The target was a bacterial DUF1476 domain-containing protein: MTTFDEREQGFERKFAHDQELEFKATARRNRLLGEWAAGLMGLATAEEYARAVVKSDFEQPGDEDVLRKVFEDLKGAGVSTTEGEVRMKMAELLAQAREQIKSE

The starting binder was a nanobody, numbered here sequentially along its chain: QVQLVESGGGLVQVGGSLRLSCVVSGSISFIYLIGWYRQAPGKRREMVADIFVSGITVYAGSVKGRFTISRDNAKKTSYLQMNNVKPEDTGVYYCRLRSRDGYWGQGTQVTVSS

Here is the predicted structure of the unmutated complex.
């Protein structure tokens, strides 16, 4: 039978696997971001805030929405930071999340 | 000089619903975090729910899925919708602004009856 069908199935499995890894990485990045932000804000409920950030992204997906919400909260708490600094932190944490997922 | 006034408390039957309000007034232009706390007789005051300026919400495990916190920034008001109430929800409910000085309301009584 044709190897074309085998190539198509391989592509579909790899595509699905890559999407799963990116979903996991994004969720972990958001947890790490929430923990970092909660620490800067001095929250006693750091774990709950981080979980809420992850949940918020599930309900309204998008890195820009996560950035906006976390930056709004940091600014509201009086934390000295800029939108650009939070964006850089999100990128750093995404790389960290990807590495952590690879080692599991 | 910031004032927080809770309202909407009262008697509610087990399984019922009640909506609390917290109106913030005075010389405050920005409300970063509004929280709801409760205190039962002989117990310590405990966190119930928080809502951040972003709209992110945090709940105590004992009320998750039953209570909903919301805020109206234009009215400087927070709401706590209490659904499927239980006897252990009985207590005085306080709202709090998380700020450098930390402001509390005077509280509103919620009593859940069988």
């Amino acid at each position: 039978m044709t190897t074309f069908d085998e190539r198509e199935q391989g592509f579909e499995r790899k595509f699905a696997h890559d999407q799963e890894l990116e979903f996991k990485a994004t969720a972990r990045r958001n947890r790490l971001l929430g923990e970092w932000a909660a620490g800067l804000m001095g929250l006693a409920t750091a774990e709950e805030y981080a979980r809420a950030v992850v949940k918020s992204d599930f309900e309204q997906p998008g890195d820009e929405d996560v950035l906006r919400k976390v930056f709004e909260d940091l600014k509201g708490a009086g934390v000295s930071t800029t939108e650009g600094e939070v964006r850089m932190k999100m990128a750093e944490l995404l790389a960290q999340a990807r590495e952590q997922i690879k080692s599991e | 000089q910031v004032q927080l006034v809770e309202s909407g408390g009262g008697l509610v039957q087990v399984g019922g619903s009640l909506r609390l309000s917290c109106v913030v007034s005075g010389s405050i232009s920005f409300i970063y975090l509004i929280g709801w706390y409760r205190q039962a007789p002989g117990k310590r005051r405990e966190m119930v729910a928080d809502i951040f300026v972003s709209g992110i919400t945090v709940y105590a495990g004992s009320v998750k899925g039953r209570f909903t916190i919301s805020r109206d920034n234009a009215k400087k008001t927070s709401y706590l919708q209490m659904n499927n109430v239980k006897p252990e929800d009985t207590g005085v409910y306080y709202c709090r602004l998380r700020s450098r000085d930390g402001y509390w309301g005077q509280g509103t009584q919620v009593t859940v009856s069988s």

The site was mostly helical, taking in the target's Gly39 to Thr45, a helix bearing Glu48 and Tyr49, and the stretch from Lys69 to Gly78. The nanobody met it with all three binding loops, CDR1, CDR2 and CDR3. Every structure and every change in binding described here was computed, not measured.

The first step was Phe52Ile, in CDR2, where the phenyl ring rested against the target's Leu43, Tyr49 and Asp73. Following this mutation, the nanobody was predicted to bind much more weakly, and it could not be placed reliably. Isoleucine is hydrophobic too, but probably could not cover the same surface as a flat ring.

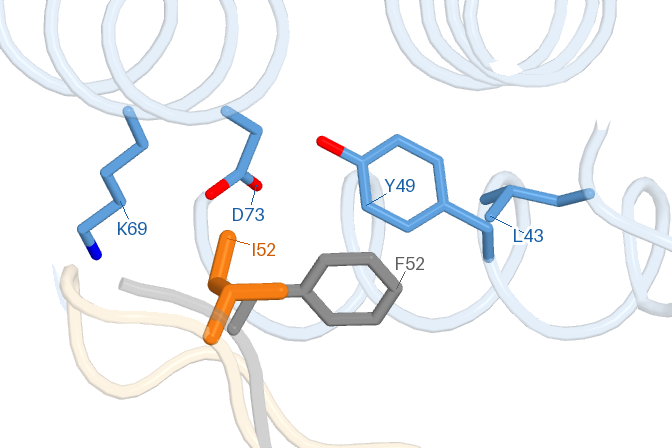
Phe52Ile overlaid on the earlier pose near Leu43, Tyr49 and Asp73, with the old side chain gray, the new one orange and target residues blue. In every panel, a dashed line is a polar contact in that particular model; the text goes by what most predictions agree on, which may be fewer bonds.

Next came Tyr32Asn + Phe52Leu + Ile56Val. Tyr32, in CDR1, touched the target's Met41, Asp73, Gly76 and Ala77, while Ile56 lay against its Tyr49 and Lys69, which put it beside Phe52's patch. The prediction marked this as probably a worse binder, with no dependable pose. All three side chains shrank, so lost packing was plausible, though no one mutation could be blamed.

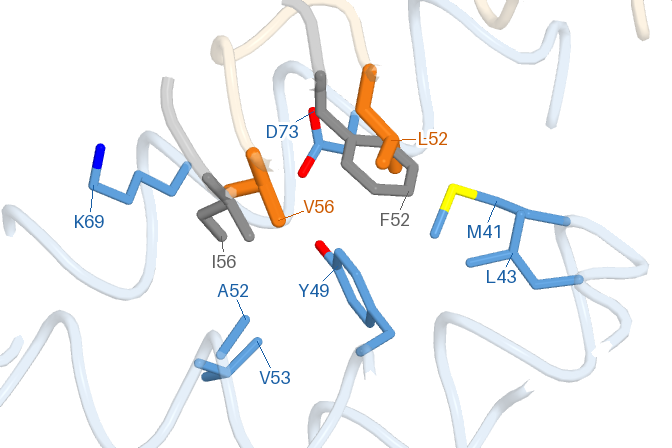
Phe52Leu and Ile56Val, with target residues including Met41, Leu43, Tyr49 and Lys69.

Phe30Asn + Ser54Leu + Arg98Phe touched every loop. Phe30 leaned on the target's Gly76, and Arg98 hydrogen-bonded to its Gly42 backbone. Ser54 sat against its Lys69 and hydrogen-bonded to Asp73 through both backbone and side chain. The computed call was a large loss, and the binding geometry became uncertain. Neither leucine nor phenylalanine has a side chain that can hydrogen-bond, which may have contributed.

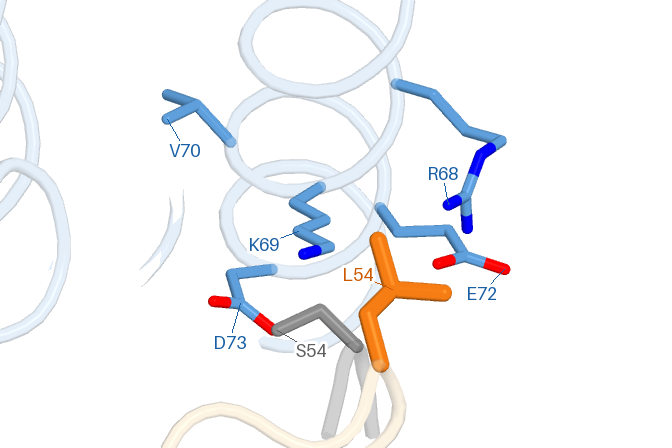
Ser54Leu overlaid on the earlier pose, near the target's Lys69, Glu72 and Asp73.

Ser54Arg then changed only that serine, the partner of the target's Asp73. With it applied, predicted binding was sharply reduced, and no convincing complex emerged. Arginine might seem a natural match for aspartate, but it was presumably too long for a spot so close to the helix.

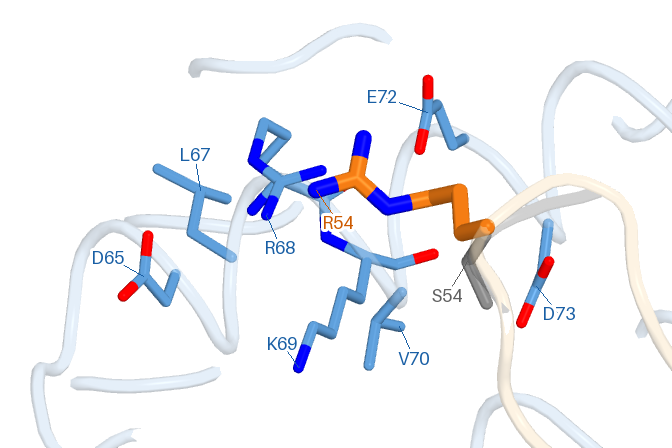
Ser54Arg overlaid on the earlier pose, with target residues including Asp65, Lys69, Glu72 and Asp73.

Ser54Asn put a more modest polar group in the same place. This mutation strongly disfavored binding in the model, again leaving the pose unresolved. Polarity alone did not seem to be enough: the serine's small size and exact hydroxyl position probably both mattered.

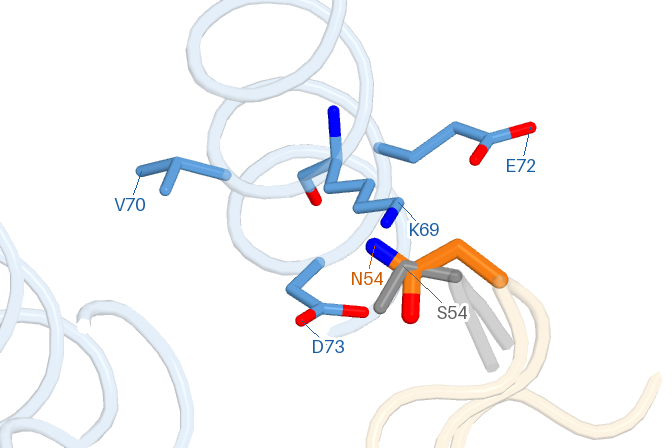
Ser54Asn overlaid on the earlier pose, beside the target's Lys69, Val70, Glu72 and Asp73.

The next step was Gly55Asp + Val58Leu + Ser99Pro. Val58, in CDR2, touched the target's Glu48, while Gly55 and Ser99 had no lasting contact. This variant was predicted to bind far more strongly and became the working design.

Leu58 reached the target's Tyr49 as well as Glu48, Pro99 met Gly78, and Asp55 made no steady contact. Elsewhere, the binder's Leu33 formed a backbone-to-backbone hydrogen bond with Gly76, its Val53 backbone bonded to Asp73, and its Phe52 reached Met41. Phe30 left the target's Gly76, and Tyr32 left Ala77. Leucine's longer reach and proline's stiffness may have reseated the loops, but the credit could not be divided.

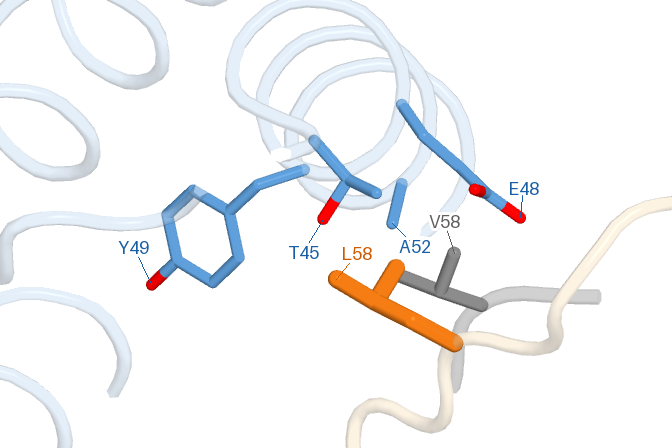
Val58Leu, with the target's Thr45, Glu48, Tyr49 and Ala52.

Phe52Val + Val53Asn + Ser54Asp rewrote the middle of CDR2, where Val53 lay against the target's Glu72 and all three residues contacted Asp73. Following these mutations, modelled binding was much weaker, with no trustworthy pose. Losing the ring and putting a negative charge beside two acidic target residues were both plausible causes.

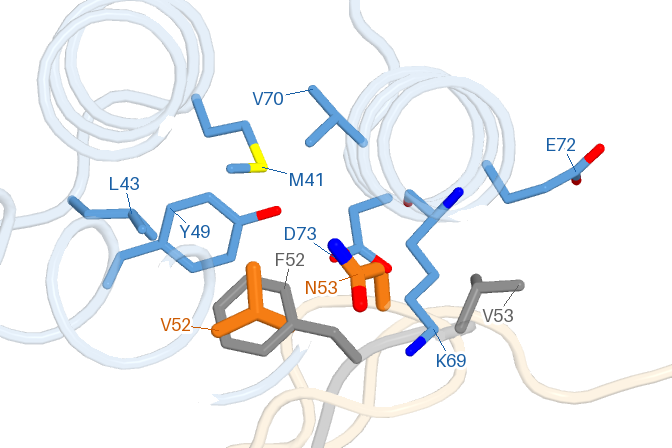
Phe52Val and Val53Asn overlaid on the earlier pose, near the target's Leu43, Tyr49, Glu72 and Asp73.

Leu33Val shortened the CDR1 residue that bonded to the target's Gly76 backbone and touched Ala77. The computed verdict was probably a worse binder. Valine kept both interactions and also pressed against Gly76, so the contacts did not explain the decline.

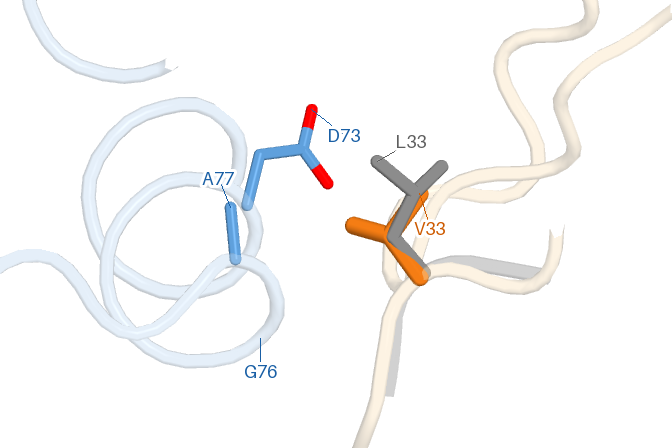
Leu33Val, with the target's Asp73, Gly76 and Ala77.

Tyr32Lys replaced a ring that by now only grazed the target's Gly76. The predicted call was a gain, and the mutation joined the working design. Lysine made the same glancing contact. A positive charge may have suited the nearby acidic target surface, but no salt bridge appeared to support that idea.

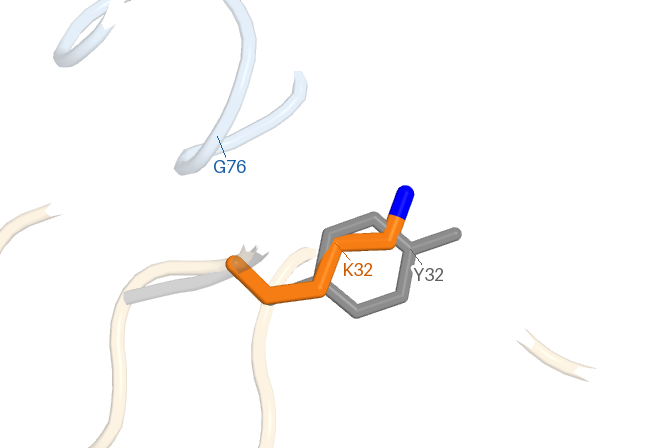
Tyr32Lys beside the target's Gly76.

Phe52Tyr + Ser54Thr + Arg98Ser altered the ring against the target's Met41, Leu43 and Tyr49, the serine at Asp73, and an arginine now bonded to the Met41 backbone. With these applied, binding was expected to fall steeply, and the nanobody found no clear placement. The CDR2 changes looked conservative, but each added bulk at a close contact, while serine lacked the arginine's reach.

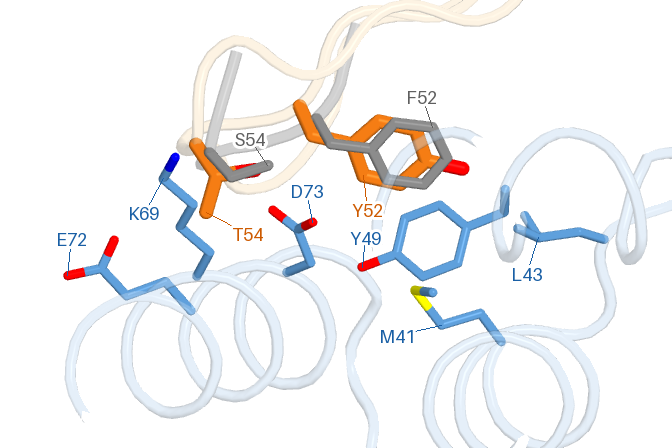
Phe52Tyr and Ser54Thr overlaid on the earlier pose, near the target's Met41, Leu43, Tyr49 and Asp73.

Phe52Tyr alone added just a hydroxyl to that ring. It heavily disfavored predicted binding, with the pose again in doubt, so it could have accounted for the previous result by itself. The largely hydrophobic patch probably offered the hydroxyl too little room or no suitable partner.

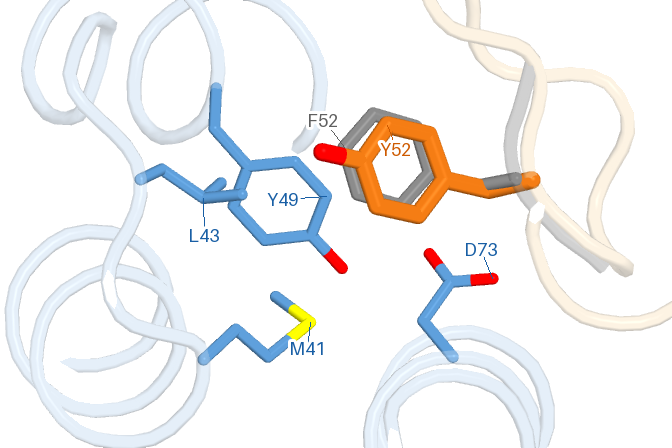
Phe52Tyr overlaid on the earlier pose, among the target's Met41, Leu43, Tyr49 and Asp73.

Arg98Ile changed the CDR3 residue hydrogen-bonded to the target's Met41 backbone. The variant was computed to bind far less strongly than the working design. Isoleucine touched the target's Ala77, but the Met41 bond was gone, as was the backbone bond between the binder's Leu33 and Gly76. A short, branched side chain here may have unsettled the neighboring loop.

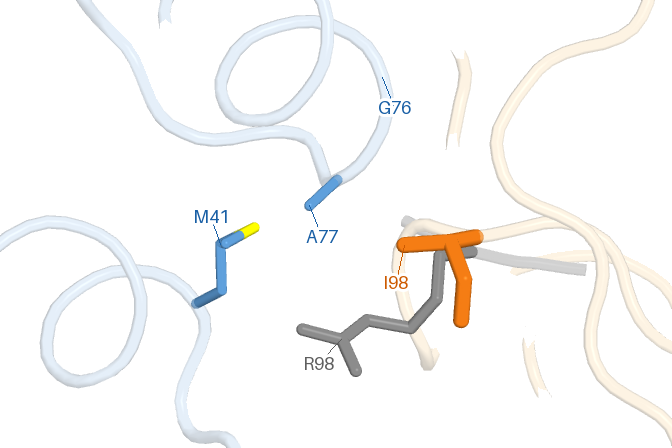
Arg98Ile, with the target's Met41, Gly76 and Ala77.

Phe52Ser swapped the ring against the target's Met41, Leu43, Tyr49 and Asp73 for a small polar group. Following it, predicted binding was far weaker and no reliable pose was found. Serine presumably left the hydrophobic patch uncovered.

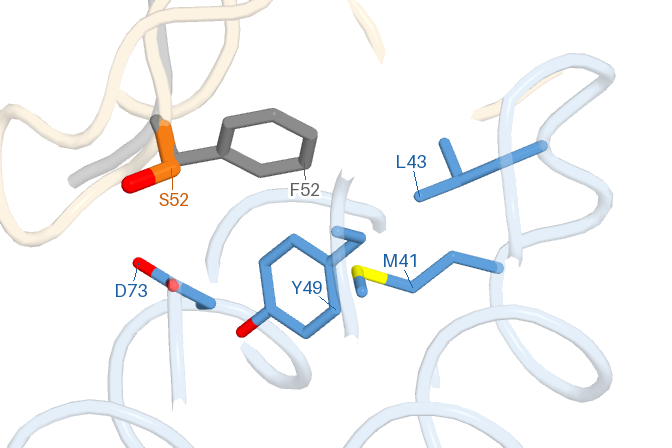
Phe52Ser overlaid on the earlier pose, with the target's Met41, Leu43, Tyr49 and Asp73.

Ile31Leu + Phe52Asn + Ser54Tyr changed a CDR1 residue that just brushed the target's Gly76, along with the same ring and serine in CDR2. The model rated it probably a much worse binder and could not settle on a complex. A polar group on the hydrophobic patch and a bulky ring against the helix were likely culprits, leaving the effect of Ile31Leu unknown.

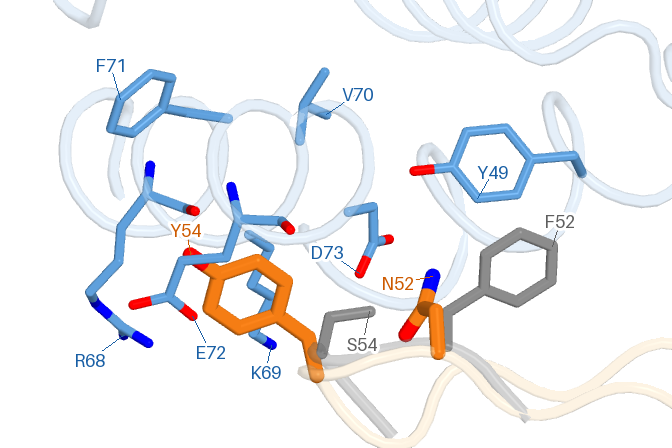
Ser54Tyr and Phe52Asn overlaid on the earlier pose, near the target's Tyr49, Lys69, Glu72 and Asp73.

Leu33Asn + Phe52Ser + Ser54Thr paired changes to those two CDR2 residues with one to the leucine at the target's Gly76 and Ala77. The call was a large predicted loss, without a credible pose. Phe52Ser had done as much alone, so this said little about its companions.

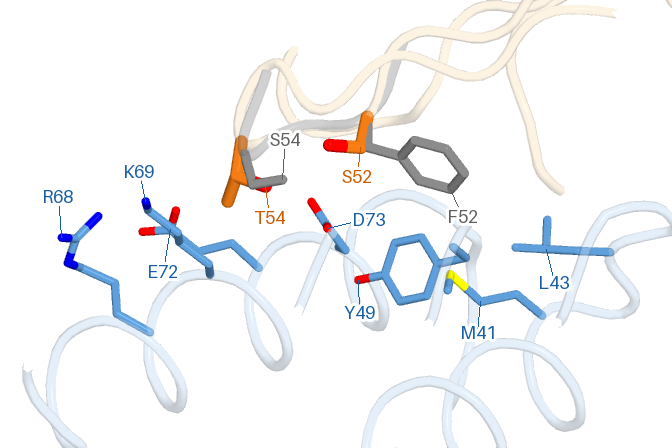
Phe52Ser and Ser54Thr overlaid on the earlier pose, near the target's Leu43, Tyr49, Lys69 and Asp73.

Ile31Pro returned to the residue that skimmed the target's Gly76. With it applied, modelled binding was enhanced, and the mutation was carried forward. Proline itself made no steady contact, but the binder's Lys32 settled against Gly76, its Arg98 against Ala77 and its Arg100 against Gly42. Arg98 gave up its bond to the target's Met41, so that bond was apparently dispensable, and Pro99 left Gly78. Proline may have helped by shaping CDR1.

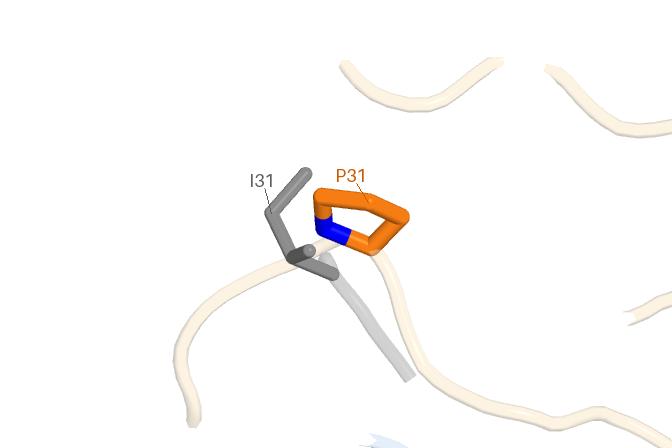
Ile31Pro, with no target residue close enough to be drawn.

Leu58Phe enlarged the side chain lying against the target's Glu48 and Tyr49. It strongly disfavored binding in the prediction, and the pose became unreliable. Since both valine and leucine had been accommodated, the rigid ring was probably too bulky.

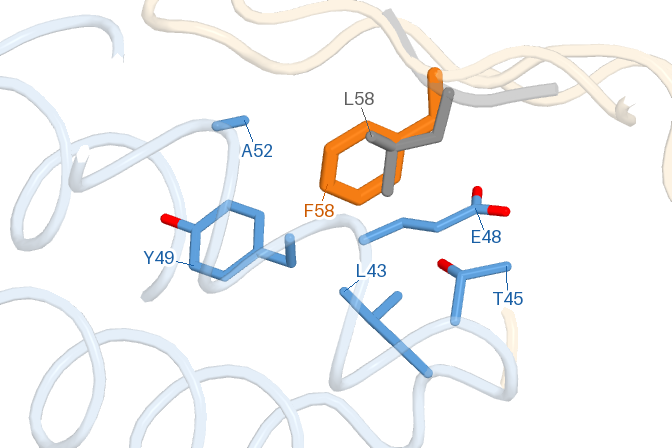
Leu58Phe overlaid with the target's Leu43, Thr45, Glu48, Tyr49 and Ala52.

Arg100Pro replaced a CDR3 arginine that hydrogen-bonded to the target's Gly39 backbone and lay across Met41 and Gly42. The variant was predicted to bind far less strongly than the working design. Proline touched only the target's Gly78, and the binder's Arg98 came away from Ala77. Proline lacks both the reach and the hydrogen-bond donors of arginine, which likely cost the loop its hold.

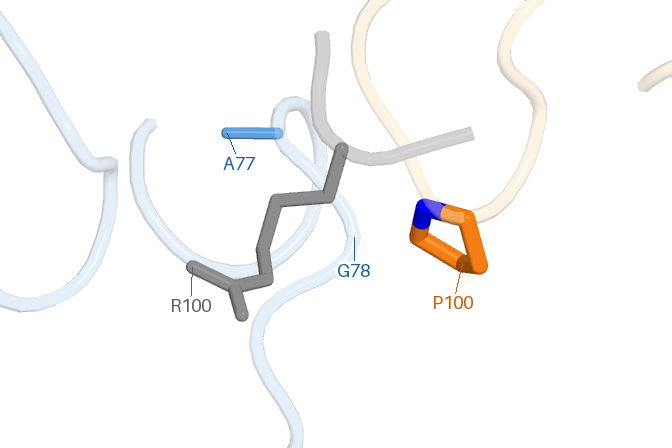
Arg100Pro, with the earlier binder overlaid on the new pose, near the target's Ala77 and Gly78.

The best design overall carried Ile31Pro + Tyr32Lys + Gly55Asp + Val58Leu + Ser99Pro. It was predicted to bind far better than the start, with a confidently modelled interface: QVQLVESGGGLVQVGGSLRLSCVVSGSISFPKLIGWYRQAPGKRREMVADIFVSDITLYAGSVKGRFTISRDNAKKTSYLQMNNVKPEDTGVYYCRLRPRDGYWGQGTQVTVSS

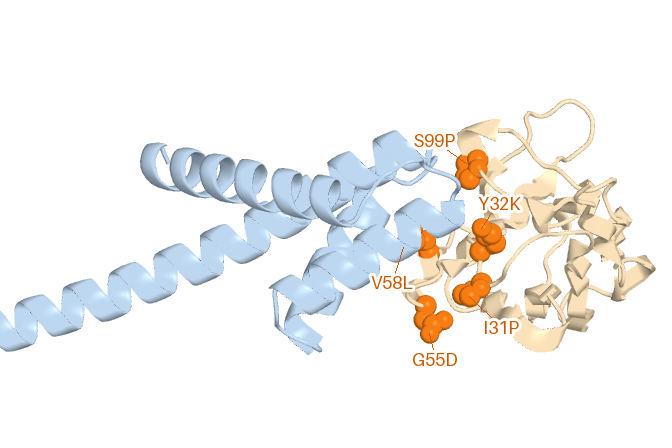
The whole final complex, with the target pale blue, the binder pale orange and side chains that differ from the start as orange spheres.

The predictions favored a binder anchored by CDR2: a plain phenyl ring at position 52 against the target's Met41, Leu43 and Tyr49, and a small serine at 54 that, with the Val53 backbone, hydrogen-bonded to Asp73. Beside these, the aliphatic Ile56 and Leu58 covered the helix around the target's Tyr49.

In CDR1, they favored leucine at 33, with its backbone bonded to the target's Gly76, preceded by proline and lysine. In CDR3, they favored long arginines, with 98 against the target's Ala77 and Gly78, and 100 reaching its Gly39 backbone. The changes to avoid, by these predictions, were replacing Phe52 or Ser54 even conservatively, putting an aromatic ring at 58, and shortening Leu33 or either arginine.